User: The target is methylmalonyl-CoA epimerase from the Bacteroidota/Chlorobiota group, possibly a single domain of it: MLKIEHLGIAVDDLEQSIPIYEKLLNSPCYKTERVDSEGVMTAFFTVGMNKIELLQATHEDSPIAKFLAKKGKGFHHVAFETDDIDQEIQRLISEGFELIHLHPKKGADNKRIAFLHPNSTEKLLVELCQEIPTETTL

The starting design is a 70-residue minibinder: DNEDFFYSLMLLYDTLPEIDELVKKAGLSQSVAEENKRRLREYHEKNKDDFKAVRAFAQKIIAPLERAAQ

The predicted pose of the binder on its target:
Amino acid sequence: MLKIEHLGIAVDDLEQSIPIYEKLLNSPCYKTERVDSEGVMTAFFTVGMNKIELLQATHEDSPIAKFLAKKGKGFHHVAFETDDIDQEIQRLISEGFELIHLHPKKGADNKRIAFLHPNSTEKLLVELCQEIPTETTL
Amino acid sequence: DNEDFFYSLMLLYDTLPEIDELVKKAGLSQSVAEENKRRLREYHEKNKDDFKAVRAFAQKIIAPLERAAQ
């Protein structure tokens, strides 16, 4: 693991929550991104070398909408950055961790991501993320 | 228990688009994609509180499609 890349926070309405976090962090939201494959709209804040991601559901049937309905607003997940998500997944499986996804998938912020099942992490929803490289070598 | 339905739903959301992509890559008809997605949705609805069962079923759907797409 290279670092904690971000904390994901479930919110009901980004228009209400963004100003709150701008005041809290004394920093602007620098990006929003809609990820239809996840059913989320994400707002991004830099905090030092790390990020805060606010997560709004785009519709009632998305996984984040079900989380909000049952658990309410608040902490959703922590993301750890890796430079090789496929190798890290194999290592974690050998250590007894459980993967939610069948394969890593494209998430927000140009990352390949996968989640670990909280039963293997003491009830913490853990994301692994890897930056998708920009091909610059020819 | 009750929290497994969150994670089985996350898995469902991930797997449905993958079925479409694999069927397209394999040159199979859209009706094959719709049938497999319908089966996965039905299994998920009946078993949503059993994450391991839903995951195993999703793998049973995906594995033949991956072989066909090679």

Every structure and outcome here reflects a prediction of the interface, not a laboratory measurement.

Does the binder gain or lose affinity with Arg55Tyr?

Expert: Neither, according to the prediction. Arg55, in the binder's third helix, hydrogen-bonds to the target's backbone at Leu99, Ile100 and His101 and rests against Leu102. Tyrosine keeps only the Leu102 contact, which suggests that those hydrogen bonds are dispensable. The starting design remains the current lead.

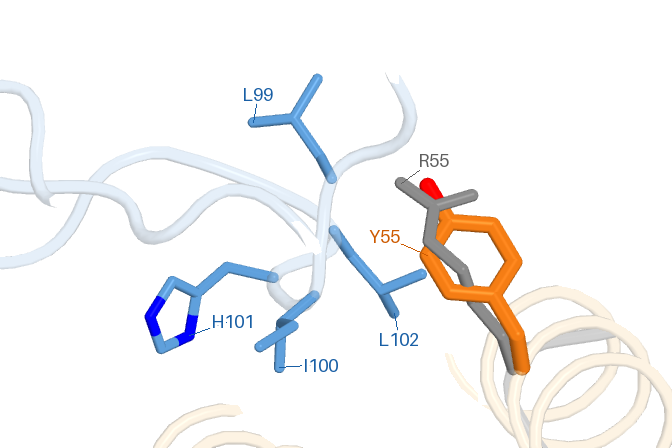
Arg55Tyr beside target residues Leu99 to Leu102, with the old side chain gray, the new one orange and the target's residues blue. Throughout, dashed lines are the polar contacts of just the one model drawn; only those that persist from model to model count as bonds in the text.

User: Up, down or flat: binding after Tyr13Arg?

Expert: Flat, as modelled. Tyr13, in the binder's first helix, lies against the target's Ser37, Glu38, Gly39, His59, Ser62 and Pro63 and hydrogen-bonds to His59. Arginine keeps Pro63 and bonds to the backbone of target Asp36. The trade appears even, and the mutation is not kept.

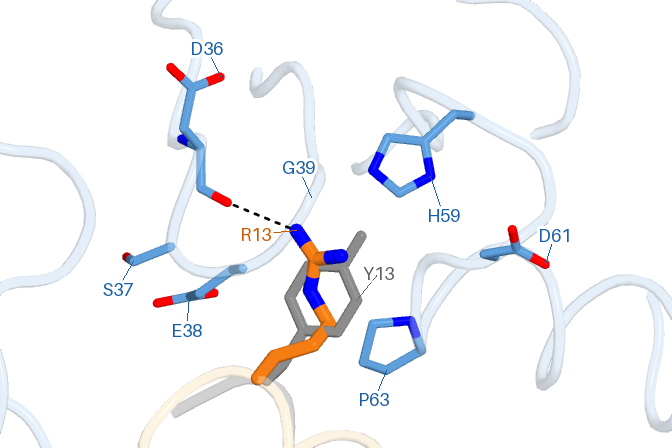
Tyr13Arg with target residues Asp36 to Gly39, His59 and Pro63.

User: What does Arg55Glu do to binding?

Expert: It weakens predicted binding. Where arginine engages the target from Leu99 to Leu102, glutamate cannot be placed with any certainty. Since tyrosine manages without the hydrogen bonds, the likelier problems are lost packing on Leu102 or a negative charge near backbone oxygens. Arg55 stays.

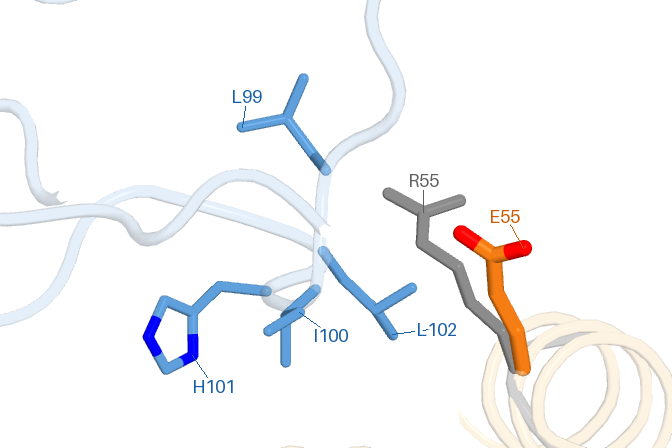
Arg55Glu with the target's Leu99, Ile100, His101 and Leu102.

User: Does the Phe6Val design gain or lose affinity against the current lead?

Expert: No gain or loss is predicted. Phe6, early in the binder's first helix, touches the target's Lys66, Phe67, Lys70 and Lys71. The smaller valine reaches only Lys66 and Phe67, while binder Phe5 picks up a contact with Lys66, perhaps compensating. The current lead is unchanged.

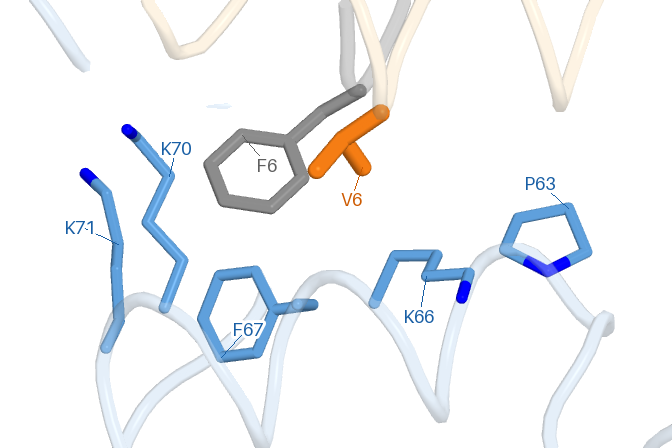
Phe6Val with the target's Lys66, Phe67, Lys70 and Lys71.

User: Is binding up, down or flat after Lys52Asn?

Expert: Flat in the prediction. Lys52, in the binder's third helix, forms a salt bridge with target Glu98, whereas asparagine finds no lasting partner. Binder Phe5 again meets target Lys66. Salt bridges often contribute little when water competes for the charges, which may apply here. The mutation is set aside.

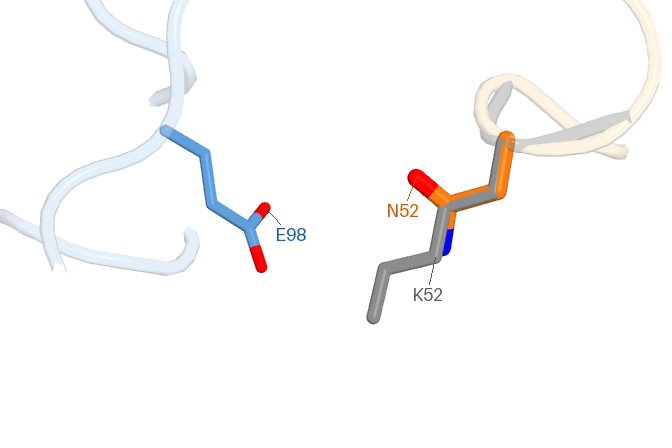
Lys52Asn with the target's Glu98.

User: What does Phe6Ile do to binding?

Expert: It strengthens predicted binding, and this design becomes the current lead. Isoleucine sits against the target's Lys66, Phe67 and Lys70 but gives up Lys71. Binder Phe5 gains target Lys66, and binder Tyr7 loses target Leu125. Isoleucine may fit this helical surface better than an aromatic ring while reaching farther than valine, though the contacts alone do not settle it.

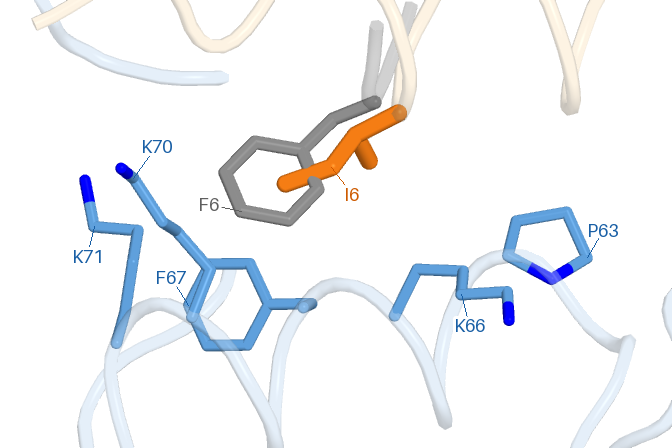
Phe6Ile with the target's Lys66, Phe67, Lys70 and Lys71.

User: With Ile6 in place, does Tyr13Arg gain or lose affinity?

Expert: It gains predicted affinity, so the current lead now carries Ile6 and Arg13. Tyrosine's broad packing and its bond to target His59 give way to hydrogen bonds with the target's backbone at Asp36 and Ser37, with the Pro63 contact preserved. Binder Tyr7 also recovers target Leu125.

Arginine's positive, hydrogen-donating tip plausibly suits this acidic stretch. The same mutation is neutral in the starting design, where the Ser37 bond is absent, so its value seems to depend on the rest of the binder.

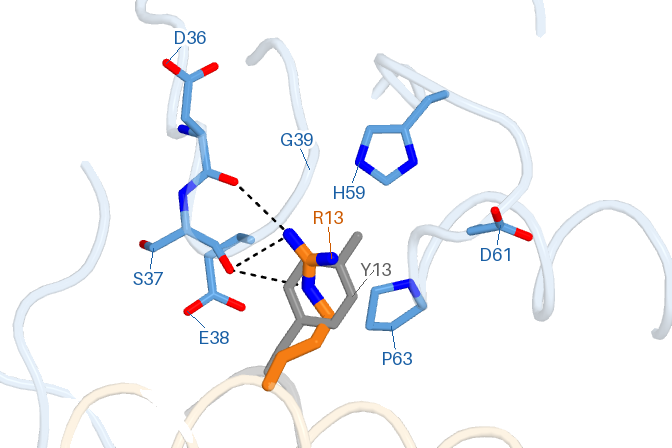
Tyr13Arg with the target's Asp36, Ser37, Glu38, His59 and Pro63.

User: Up, down or flat after Glu3Asp?

Expert: Computed binding is flat. Glu3, in the binder's opening loop, makes a salt bridge with target Lys71. Aspartate pairs with both Lys70 and Lys71, and binder Asn2 adds a backbone hydrogen bond with Lys70. These extra polar contacts bring no evident benefit, so Glu3 stays.

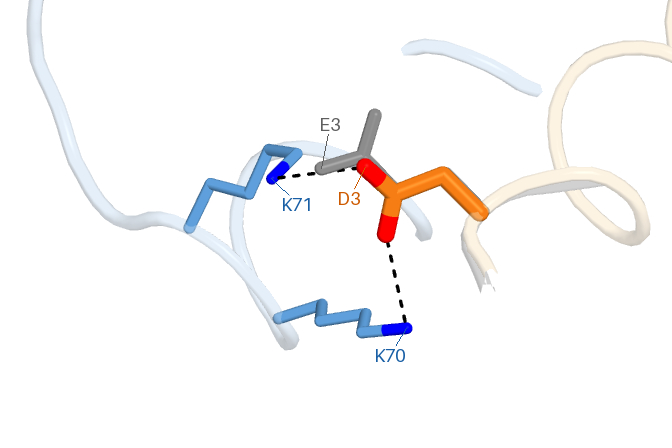
Glu3Asp with the target's Lys70 and Lys71.

User: What does Phe5Asp do to binding?

Expert: Nothing notable; modelled binding holds steady. In the binder's first helix, Phe5 leans on the target's Lys66 and Lys70, and aspartate substitutes a salt bridge to Lys70. Binder Asn2, Ile6 and Leu9 gain contacts with target Lys70, Pro63 and Ser62, respectively. Lysine offers both a greasy stem and a charged tip, which may be why either residue serves. Phe5 is retained.

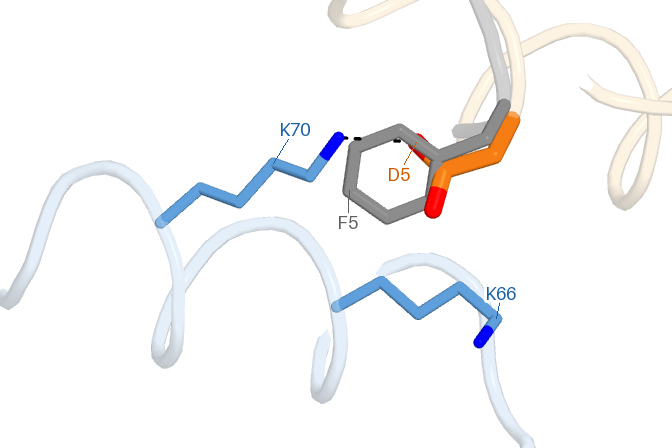
Phe5Asp with the target's Lys66 and Lys70.

User: Is affinity gained or lost with Glu18Phe?

Expert: Neither, as computed. Glu18, in the binder's first helix, hydrogen-bonds to target His103. Phenylalanine rests against that histidine instead, and binder Asp14 gains packing with target His101. One kind of contact seems to stand in for another, and the current lead is unchanged.

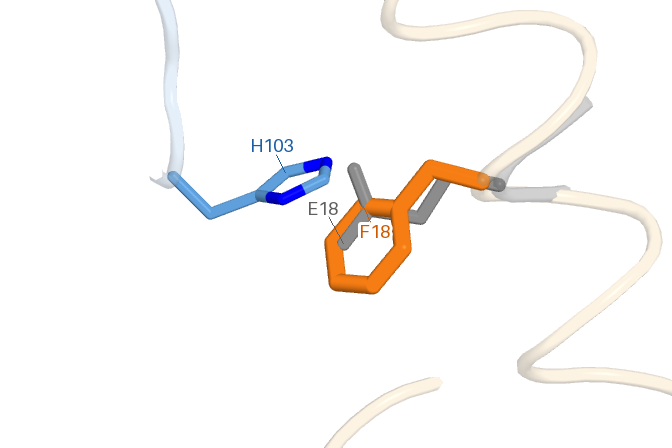
Glu18Phe with the target's His103.

User: Does binding go up, go down or stay flat with Arg13Ala?

Expert: Down, in the prediction. Alanine only grazes target Ser37, losing arginine's backbone bonds to Asp36 and Ser37 and its contact with Pro63. A methyl group is probably too short to span a gap that arginine and tyrosine can both cross. Arg13 stays.

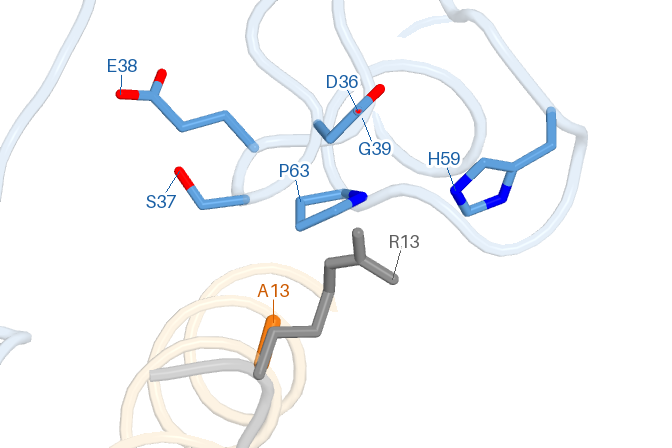
Arg13Ala with the target's Asp36, Ser37, Glu38 and Pro63.

User: How does Leu9Val affect binding?

Expert: It weakens modelled binding and is dropped. Leu9, in the binder's first helix, contacts the target's Pro63 and Lys66. Valine keeps only Pro63, although binder Ile6 gains target Lys70. Losing Lys66 may be the cost, and valine's branching next to the backbone may also sit poorly at this point in the helix.

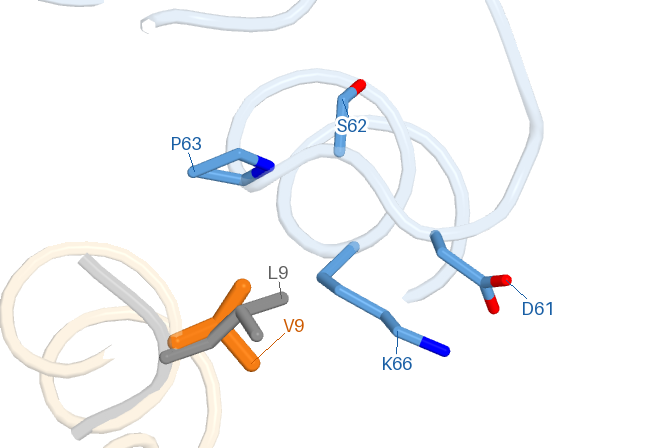
Leu9Val with the target's Asp61, Ser62, Pro63 and Lys66.

User: Does Leu9Ser gain or lose affinity relative to the current lead?

Expert: Neither is predicted. Serine preserves leucine's contacts with target Pro63 and Lys66. Meanwhile binder Ile6 gains target Lys70, and binder Arg13 settles against target Ser37 and Glu38. A large hydrophobic side chain therefore seems unnecessary here, and valine's problem looks more like shape than size. The current lead keeps Leu9.

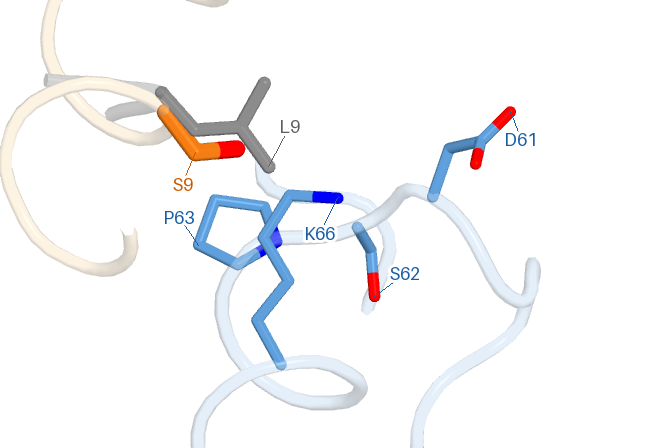
Leu9Ser with the target's Asp61, Ser62, Pro63 and Lys66.

User: Up, down or flat: binding after Met10Arg?

Expert: Sharply down, as predicted. Met10, in the binder's first helix, nestles among the target's nonpolar Pro63, Ile100 and Phe115. Arginine keeps Pro63 and Phe115, touches His101 and forms a salt bridge with Glu38, but loses Ile100. Binder Arg13 also loses its bond to target Ser37, while binder Glu3 gains target Lys70. Putting a charge into this hydrophobic patch probably costs much more than the salt bridge repays. Met10 stays.

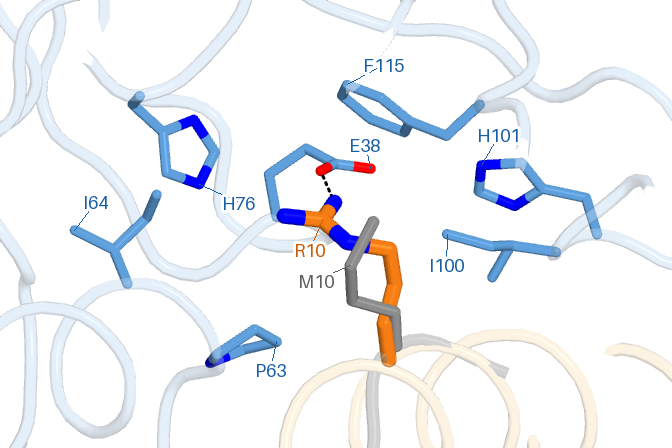
Met10Arg with the target's Glu38, Pro63, Ile100, His101 and Phe115.

User: What does Asp14Ser do to binding?

Expert: It strengthens predicted binding, and Ser14 joins Ile6 and Arg13 in the current lead. Asp14, in the binder's first helix, hydrogen-bonds to target His101 and forms a salt bridge with Lys105, but lies close to the target's similarly charged Glu38. Serine keeps the hydrogen bond and fits against His101 and Lys105. Binder Met10 and Glu18 gain packing with target His101 and His103, respectively. Relief from repulsion, along with the closer fit, likely outweighs the lost salt bridge.

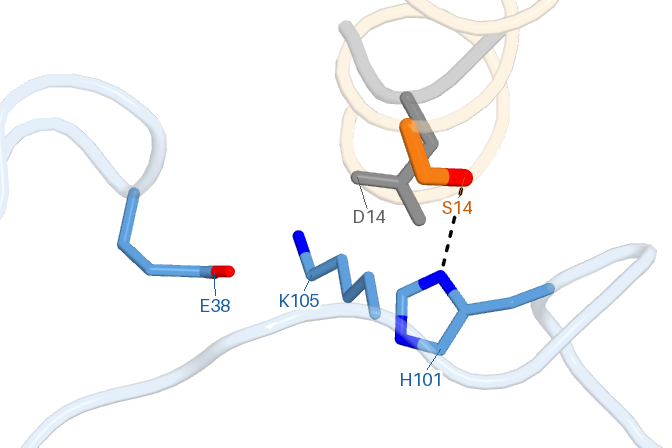
Asp14Ser with the target's Glu38, His101 and Lys105.

User: Does the Glu18Met design gain or lose affinity?

Expert: Its expected affinity is about the same. Methionine gives up glutamate's hydrogen bond to target His103, still lies against that residue and also reaches Leu102. As with phenylalanine, nonpolar contact appears to be an even exchange for the bond. Glu18 remains.

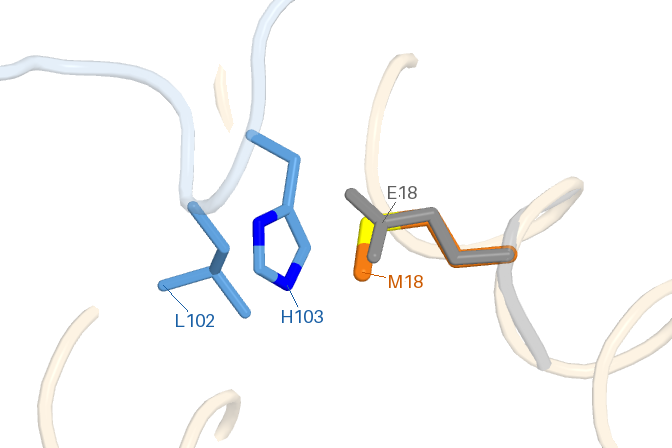
Glu18Met with the target's Leu102 and His103.

User: Is binding up, down or flat with Glu3Asn?

Expert: Flat, as modelled. The binder's loop trades its salt bridge and packing with target Lys71 for a hydrogen bond to Lys70. A negative charge thus seems optional at this position, and the current lead is unchanged.

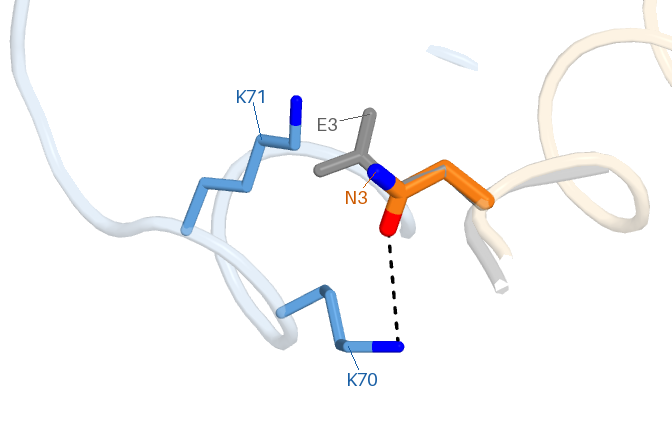
Glu3Asn with the target's Lys70 and Lys71.

User: What does Arg55Tyr do to binding in the current lead?

Expert: Nothing notable; predicted binding holds steady. As in the starting design, tyrosine loses the bonds to the target's backbone at Leu99, Ile100 and His101 while staying against Leu102. This again suggests that the packing matters more than the bonds. Arg55 is retained.

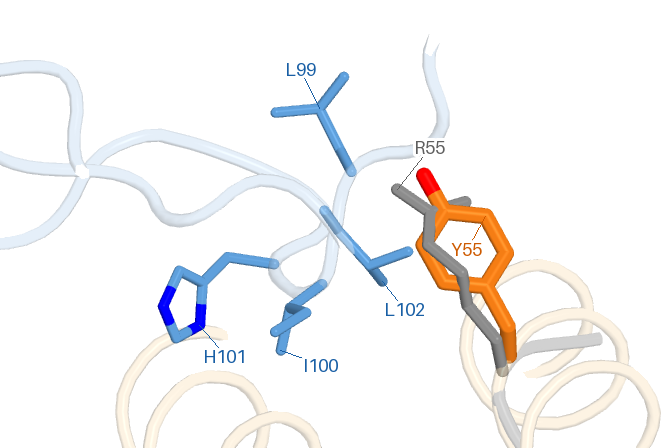
Arg55Tyr with the target's Leu99, Ile100, His101 and Leu102.

User: Which design is best overall?

Expert: The one combining Phe6Ile, Tyr13Arg and Asp14Ser. Its predicted binding is far better than the starting design's, and its interface is modelled with confidence.

Its sequence is: DNEDFIYSLMLLRSTLPEIDELVKKAGLSQSVAEENKRRLREYHEKNKDDFKAVRAFAQKIIAPLERAAQ

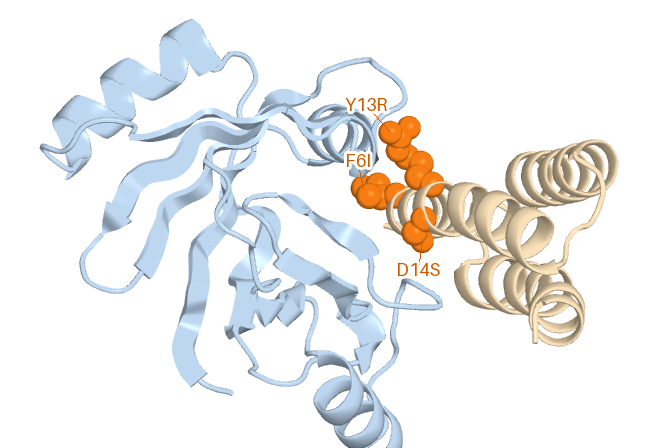
The whole final complex, with the target pale blue, the binder pale orange and the side chains that differ from the start as orange spheres.

User: What does this target want from a binder?

Expert: The predictions favor a first helix with a hydrophobic center and polar contacts beside it. Binder Met10 occupies the target patch around Pro63, Ile100 and Phe115. At binder position 6, isoleucine does better than phenylalanine or valine against target Lys66 and Phe67. Position 13 favors a long side chain, and with Ile6 present that is arginine, bonding to the target's backbone at Asp36 and Ser37. Position 14 favors small, neutral serine over aspartate, probably because target Glu38 is so near.

On the third helix, position 55 accepts arginine or tyrosine, both of which reach target Leu102. Binder Tyr7, Leu11, Phe51 and Ile62 also cover the target around Ile100 and Leu102, but they are never mutated, so their importance is untested. Binder positions 3, 5, 18 and 52 tolerate the replacements tried, and position 9 takes leucine or serine, each touching target Pro63 and Lys66.

Above all, the predictions disfavor arginine at binder position 10, even with the salt bridge it brings. They also argue against glutamate at 55, alanine at 13 and valine at 9.